A patch of strands and loops offers a binder a mix of greasy side chains, opposite charges and exposed backbone. Covering the nonpolar parts without stranding the polar ones is the challenge that this Rieske 2Fe-2S domain-containing protein sets a nanobody. All structures and binding outcomes here are model predictions, not measurements.

Target sequence: MSTDLSPGQGAGQGAGQGTGQGAGLHHLGPLDQVPVGEGRAFGVAGEQIAVFRLRDGSLRAVSAICPHKGGPIADGTIDQAVVMCPLHQHAFELDTGCSTTGAGPLRSYPVFADGNRNIVLQLP

Starting nanobody: QVQLVESGGGLVQPRGSLRLSCAASGFTSKNYTISWYRQAPGKEREMVSTIEIRFGMKNYSDSVKGRFTISRDNAKNTVYLHMNSLKPEDTAVYYCNALKGDDQPWGQGTQVTVSS

The predicted pose of the binder on its target:
Amino acid sequence: MSTDLSPGQGAGQGAGQGTGQGAGLHHLGPLDQVPVGEGRAFGVAGEQIAVFRLRDGSLRAVSAICPHKGGPIADGTIDQAVVMCPLHQHAFELDTGCSTTGAGPLRSYPVFADGNRNIVLQLP
Amino acid sequence: QVQLVESGGGLVQPRGSLRLSCAASGFTSKNYTISWYRQAPGKEREMVSTIEIRFGMKNYSDSVKGRFTISRDNAKNTVYLHMNSLKPEDTAVYYCNALKGDDQPWGQGTQVTVSS
Repeated sequence: MSTDLSPGQGAGQGAGQGTGQGAGLHHLGPLDQVPVGEGRAFGVAGEQIAVFRLRDGSLRAVSAICPHKGGPIADGTIDQAVVMCPLHQHAFELDTGCSTTGAGPLRSYPVFADGNRNIVLQLP
Repeated sequence: QVQLVESGGGLVQPRGSLRLSCAASGFTSKNYTISWYRQAPGKEREMVSTIEIRFGMKNYSDSVKGRFTISRDNAKNTVYLHMNSLKPEDTAVYYCNALKGDDQPWGQGTQVTVSS
């Protein structure tokens, strides 16, 4: 399925898979890769990104590497608002990446499932 | 509950334009996606375009990219599909539907006919 992306940019620069005029959209494959209530890590244009699927069916994407000691965010426990890193239990808001426990923030990224149930992620 | 009603279809000449509307009601948050689909006679229903409401992200099938534009009017809770440079192969019944965890019933759709 095609996206609203314009082709043309090389790998490794700026906002990901390149369009000539906008932020890059990246197709990560079927939604079913991410079970409801869980997260999965994806390597996207050199970034490690955790995609979570919430109980209401919506998706969230944040950095997969905890800024404190590098814990695996994708394996973290979630509710509708927060992910807790399994290594030292630092917590981060899924919408913003902001820490609620005093760690440095995660980056957050727009993400959605399209009408064909494929995951689409936007990198800056 | 959630309801989506399509309108705006009609008969149009090739290279003409048409705007379809998808009136939405019953959503309690911005955590949803509206997609337009179409089904031509004898063909399977296919996705045409998607708009994600929370961030405003948009996606198009290859067959319509560059010709169709999807947009939303938050004040009217309405999603539009602006169809330009229409071709006979765009003739189909067009449907809008929301992505949710369970199957959603399809509406009756709105017929678009691009004449020769």

Numbering runs sequentially along each chain, without an antibody scheme. Mutations are always in the binder, and the starting design is the first lead.

## Variant 1

Problem: Does S35E+N59F+L99D bind more tightly or more loosely than the current lead?

Solution: Much more loosely, the model predicts. Originally, S35 in CDR1 grazes target G115, N59 in CDR2 grazes target H27, and L99 in CDR3 rests on target A113. The variant cannot be placed reliably. New acids near target D114 may be unwelcome, but the three effects cannot be separated.

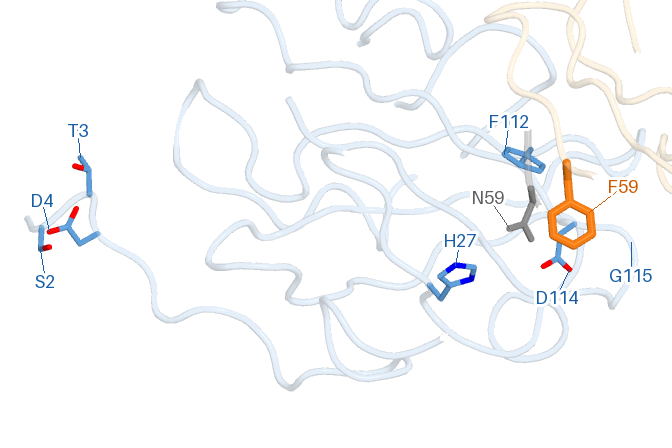
N59F near target H27, F112 and D114, with the old side chain gray, the new one orange and target residues blue. Throughout, dashed lines are the polar contacts of just the one model drawn; the text goes by what most predictions agree on, which may be fewer bonds.

## Variant 2

Problem: Does E52F make the binder bind better?

Solution: No, predicted binding is worse. E52 in CDR2 lies against target F112. Pairing two aromatic rings sounds attractive, yet the binding geometry becomes uncertain, perhaps because a rigid ring fits less easily than glutamate.

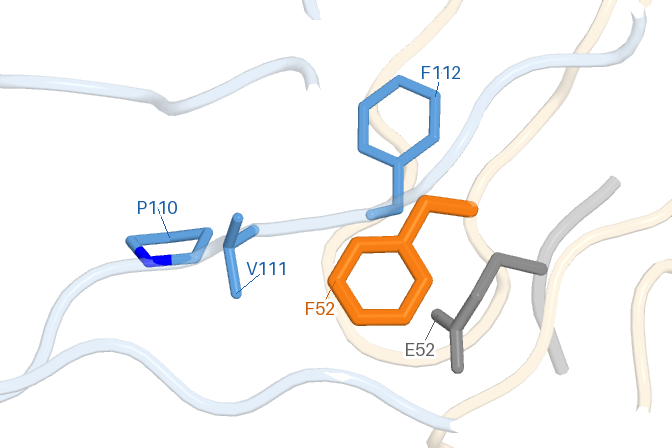
E52F with target P110, V111 and F112.

## Variant 3

Problem: Is S35M+L99M expected to increase affinity?

Solution: No, a large decrease is expected. Flexible methionines replace the small serine beside target G115 and the leucine on target A113, and no dependable complex emerges. Either could be responsible.

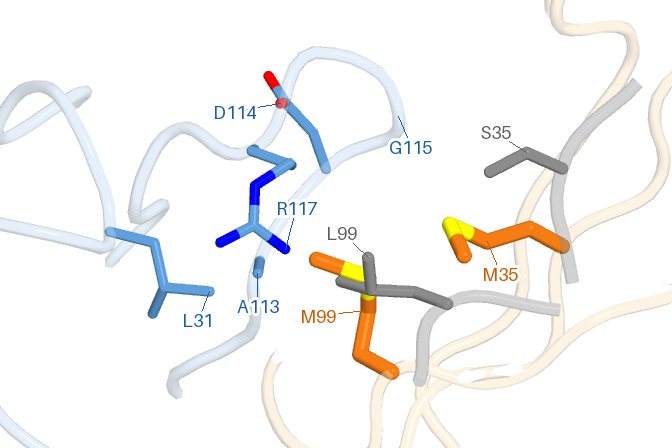
S35M+L99M with target L31, A113 and G115.

## Variant 4

Problem: Does R54T help the binder stick?

Solution: No, it weakens predicted binding. R54 in CDR2 forms a salt bridge with target D95 while sitting near the like charge of target R60. Threonine removes both interactions and leaves the docking unsettled, suggesting that the bridge outweighs the repulsion.

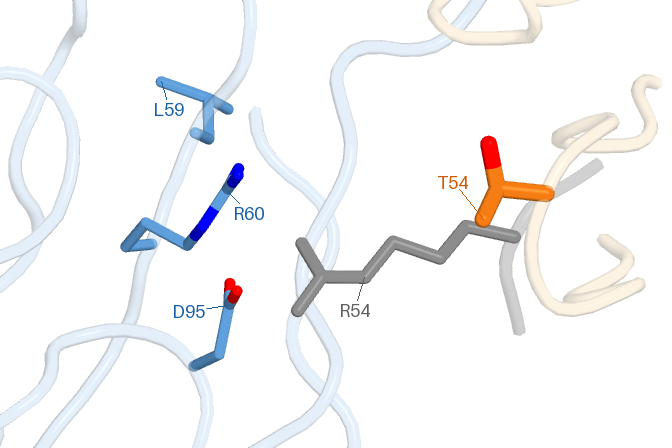
R54T with target R60 and D95.

## Variant 5

Problem: How does E52Y+L99K compare with the current lead?

Solution: It falls short in predicted affinity. Another ring replaces the glutamate on target F112, and a charge replaces the leucine on target A113. With no trustworthy placement, neither mutation can be singled out.

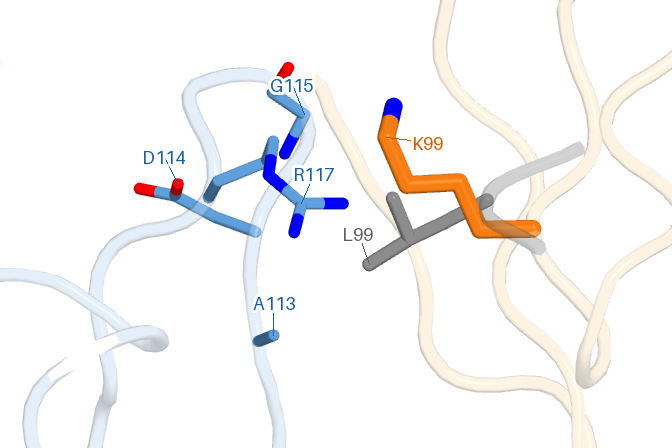
L99K near target A113 and R117, with the variant laid onto the earlier design's pose.

## Variant 6

Problem: If N31R were the only difference, would binding stay the same?

Solution: No, it is predicted to drop sharply. N31 in CDR1 touches target S58, whereas the arginine variant finds no clear binding mode. Extra positive charge near target R60 is a plausible cause.

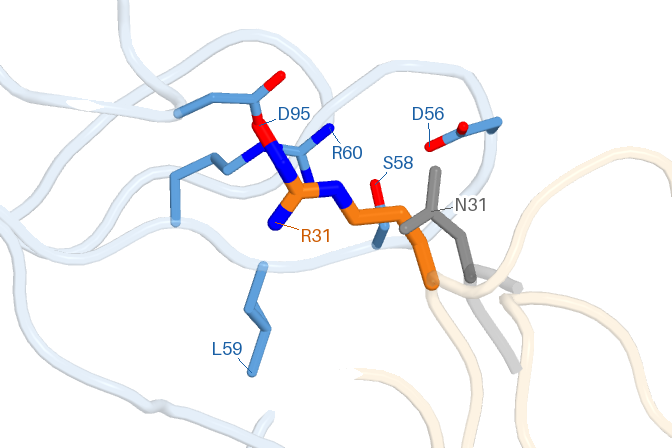
N31R with target S58, R60 and D95.

## Variant 7

Problem: Does N31Y tighten or loosen binding?

Solution: It tightens predicted binding greatly and becomes the current lead. Tyrosine keeps the contact with target S58, lies against target R60 and hydrogen-bonds to target D95. A neutral ring with a polar tip seems well suited to these opposite charges. The binder also shifts position, so the gain may extend beyond this residue.

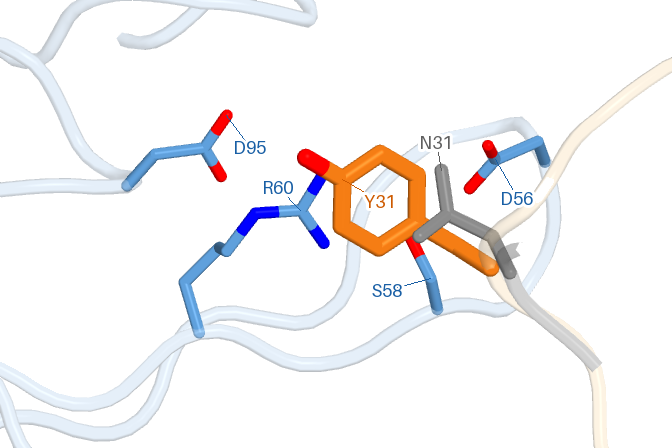
N31Y with target S58, R60 and D95.

## Variant 8

Problem: Does K100R improve binding?

Solution: No, predicted binding stays about the same, and the lead is unchanged. K100 in CDR3 has no consistent partner, and arginine only skims target D56, apparently too lightly to matter.

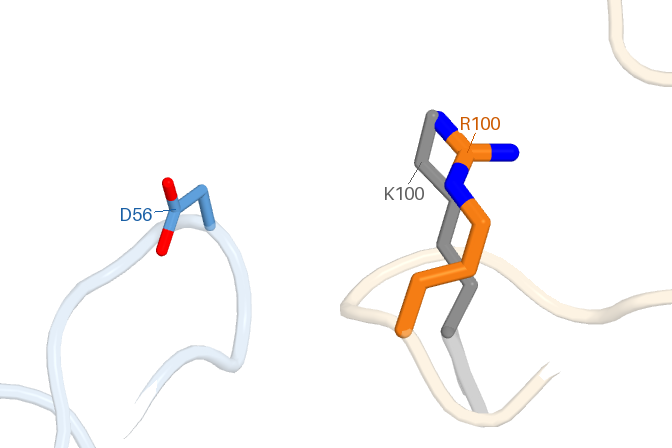
K100R with target D56.

## Variant 9

Problem: Should L99V raise affinity?

Solution: No, a large fall is expected. Leucine covers target A113, but with valine the complex is poorly defined. The shorter side chain probably lacks the reach for this nonpolar contact.

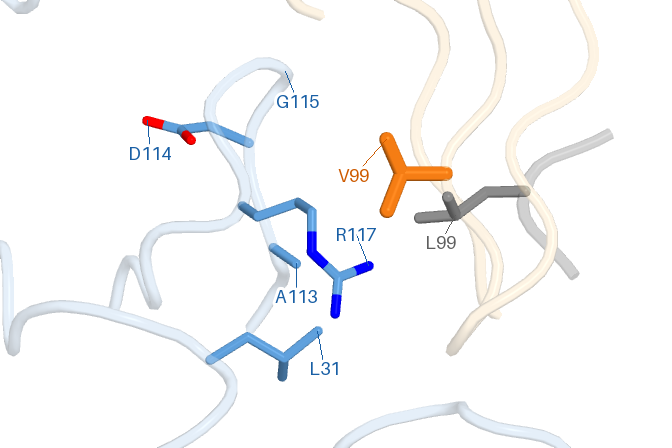
L99V with target L31, A113 and R117.

## Variant 10

Problem: Does N59Y make the binder stick better?

Solution: No, it makes predicted binding far worse. In the current lead, N59 hydrogen-bonds to target D114. Tyrosine leaves the binder without a reliable position, so a compact polar group seems preferable to a ring, consistent with variant 1.

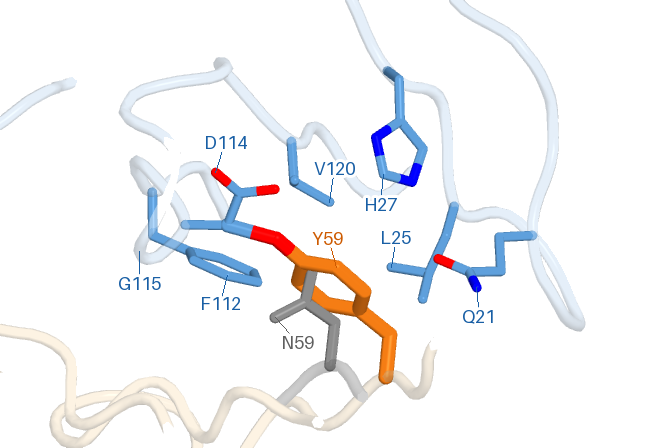
N59Y with target H27, F112 and D114.

## Variant 11

Problem: How does T50G measure up against the current lead?

Solution: It falls far short in computed affinity. T50 in CDR2 touches target F112 and D114 and hydrogen-bonds to the backbone of target G115. Glycine has no side chain for either job, which likely explains the uncertain docking.

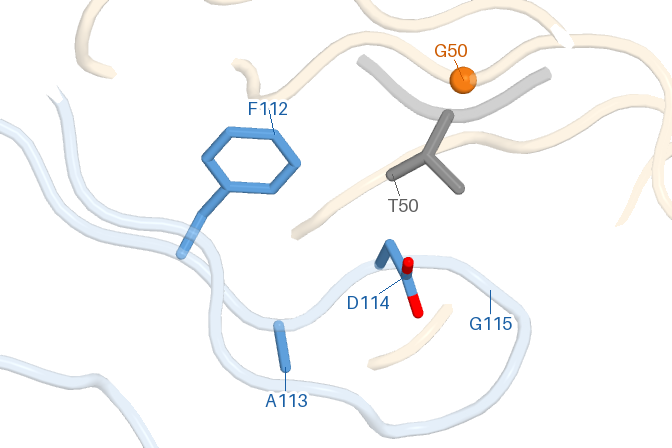
T50G with target F112, D114 and G115.

## Variant 12

Problem: Would T50E+R54K+K58L leave binding unchanged?

Solution: No, a steep decline is predicted, with no convincing complex. Glutamate brings like charge toward target D114, lysine shortens the partner of target D95, and leucine replaces a CDR2 lysine that brushes target L25 and F112. Their individual costs are unknown.

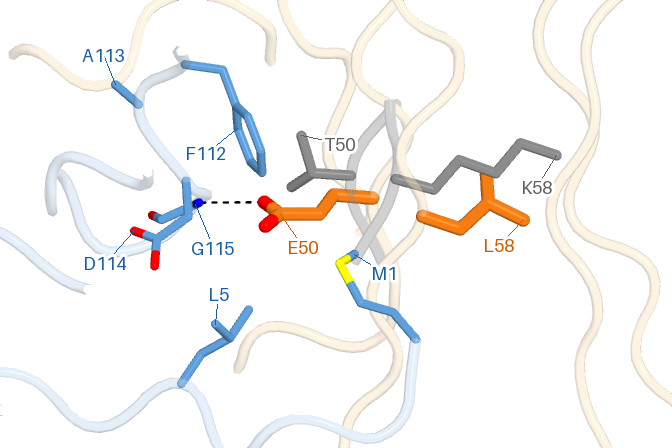
T50E+K58L with target F112, D114 and G115.

## Variant 13

Problem: Does M57L+L99F+K100R bind more tightly or more loosely?

Solution: More tightly, by prediction, and all three mutations enter the current lead. In CDR2, L57 keeps methionine's contacts with target P110 and F112, trading target V111 for Q122. F99 extends from target A113 to L31 and R117, plausibly because a ring covers more surface. R100 gains a backbone-to-backbone hydrogen bond with target G57. K100R alone made little difference earlier, but no mutation can claim the gain by itself.

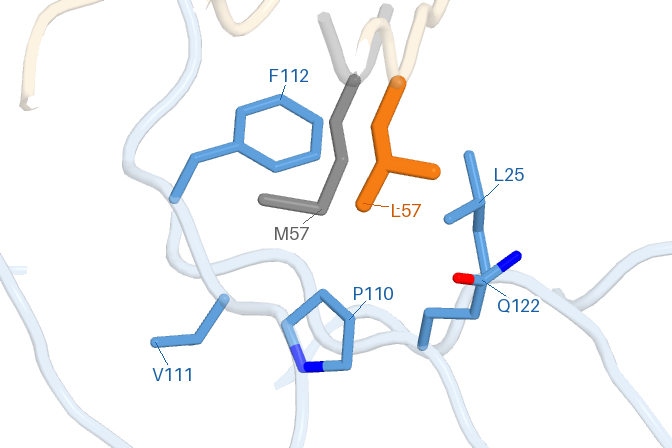
M57L with target P110, F112 and Q122.

## Variant 14

Problem: Does Y31T+L57I+K58L improve binding?

Solution: No, predicted binding is far worse, and the placement is doubtful. Threonine removes the ring spanning target S58, R60 and D95, isoleucine reshapes the contact with target P110 and F112, and leucine replaces a lysine grazing target L25. Losing tyrosine is a likely, though unisolated, cause.

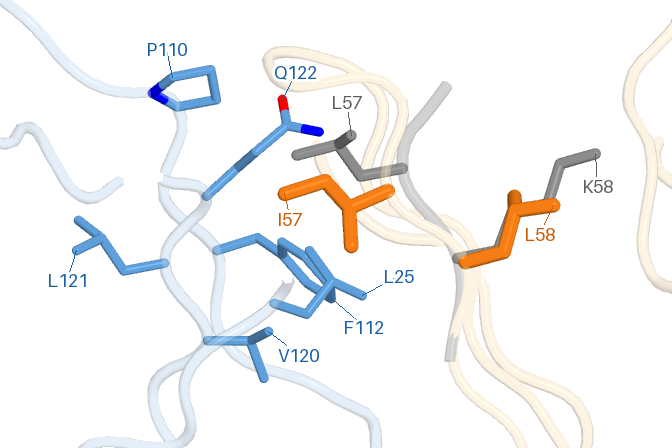
L57I+K58L near target L25, P110 and F112, with the variant laid onto the earlier design's pose.

## Variant 15

Problem: Is Y31Q+K58F+D103Y expected to increase affinity?

Solution: No, a large decrease is expected. The binder shifts, and Q31 keeps none of tyrosine's contacts. F58 merely brushes target G20, Q21 and L25. In CDR3, where D103 grazed target R117, Y103 lies against it and hydrogen-bonds to the target G115 backbone. These additions apparently cannot offset the losses.

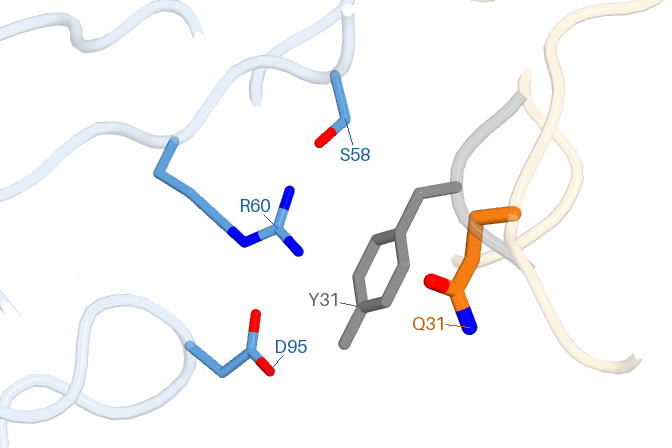
Y31Q with target S58, R60 and D95.

## Variant 16

Problem: Does R100D strengthen the binder's hold?

Solution: No, it weakens the predicted hold. The backbone hydrogen bond with target G57 disappears, leaving faint contact with target D56 and G57. Repulsion from D56 may push the loop away, which fits lysine and arginine performing alike.

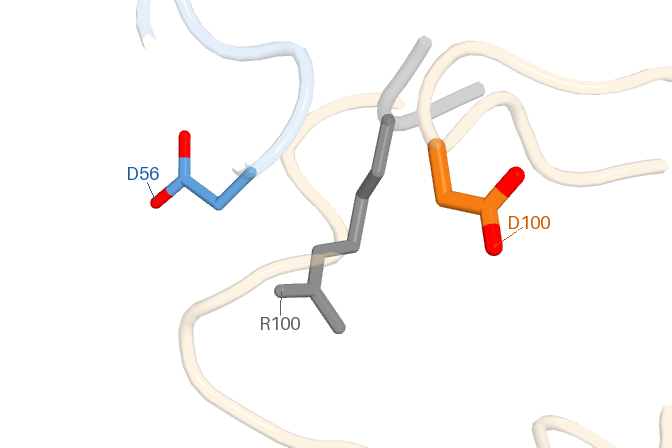
R100D with target D56.

## Variant 17

Problem: How does L57F compare with the current lead?

Solution: It falls far short in predicted affinity. Phenylalanine meets the same target residues as leucine, P110, F112 and Q122, so the contacts do not explain the loss. The ring's shape may fit poorly.

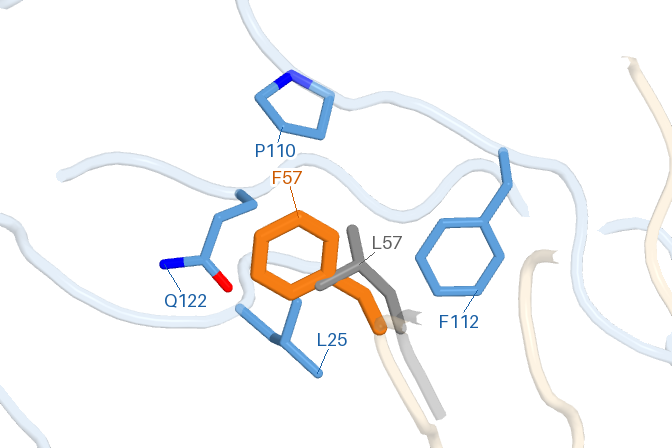
L57F with target P110, F112 and Q122.

## Variant 18

Problem: With T33W+D103W, would binding remain the same?

Solution: No, it is predicted to fall steeply. T33 in CDR1 touches target F112 and hydrogen-bonds to the target A113 backbone, while D103 skims target R117. With both tryptophans, the arrangement is unresolved. Crowding at position 33 is plausible but not tested alone.

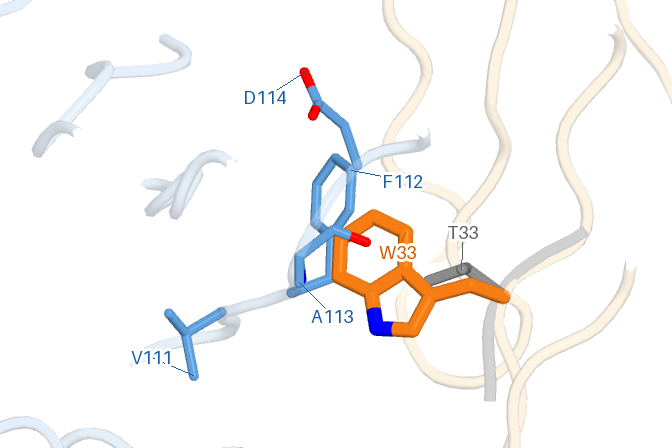
T33W near target F112 and A113, with the variant laid onto the earlier design's pose.

## Variant 19

Problem: Does I53L+D103E bind more tightly or more loosely?

Solution: More tightly, the model predicts, making it the current lead. Position 53 in CDR2 still has no regular partner, and E103 only grazes target R117, as aspartate did. New hydrogen bonds appear elsewhere: binder Y31 to target R60, framework Y37 to target R117, and binder R54 to the target D95 backbone. The effect seems indirect and cannot be assigned to either mutation.

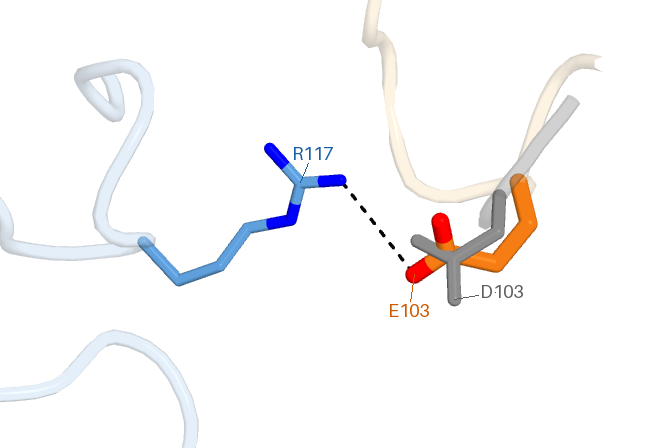
D103E with target R117.

## What the target asks of a binder

The best design is variant 19, carrying N31Y+I53L+M57L+L99F+K100R+D103E. Its interface is modelled with confidence, and its predicted binding far exceeds that of the start.

Final sequence: QVQLVESGGGLVQPRGSLRLSCAASGFTSKYYTISWYRQAPGKEREMVSTIELRFGLKNYSDSVKGRFTISRDNAKNTVYLHMNSLKPEDTAVYYCNAFRGDEQPWGQGTQVTVSS

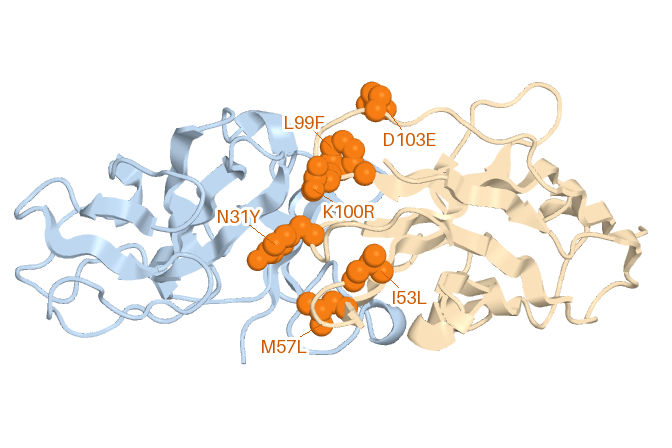
The whole final complex, with the target pale blue, the binder pale orange and side chains that differ from the start as orange spheres.

At target R60 and D95, the predictions favor a neutral, hydrogen-bonding ring at binder position 31, the clearest single gain, together with arginine at 54. Along target F112 to G115, they favor small polar side chains: binder T33, S35 and T50 bond to exposed backbone, and N59 to target D114. Framework Y37 and M47 also cover this turn, though neither is varied.

The nonpolar contacts appear sensitive to shape. The favored design puts binder F55 and L57 on target P110, keeps E52 against target F112, and sets F99 across target L31, A113 and R117. Near target D56, a basic residue at binder position 100 is preferred.

The predictions argue against rings at binder positions 52, 57 and 59, arginine at 31, aspartate at 100, and shortening the side chains at 50, 54 or 99. Bulk at 33 or 35 and charge at 99 also look unfavorable, although that evidence comes only from combined mutations.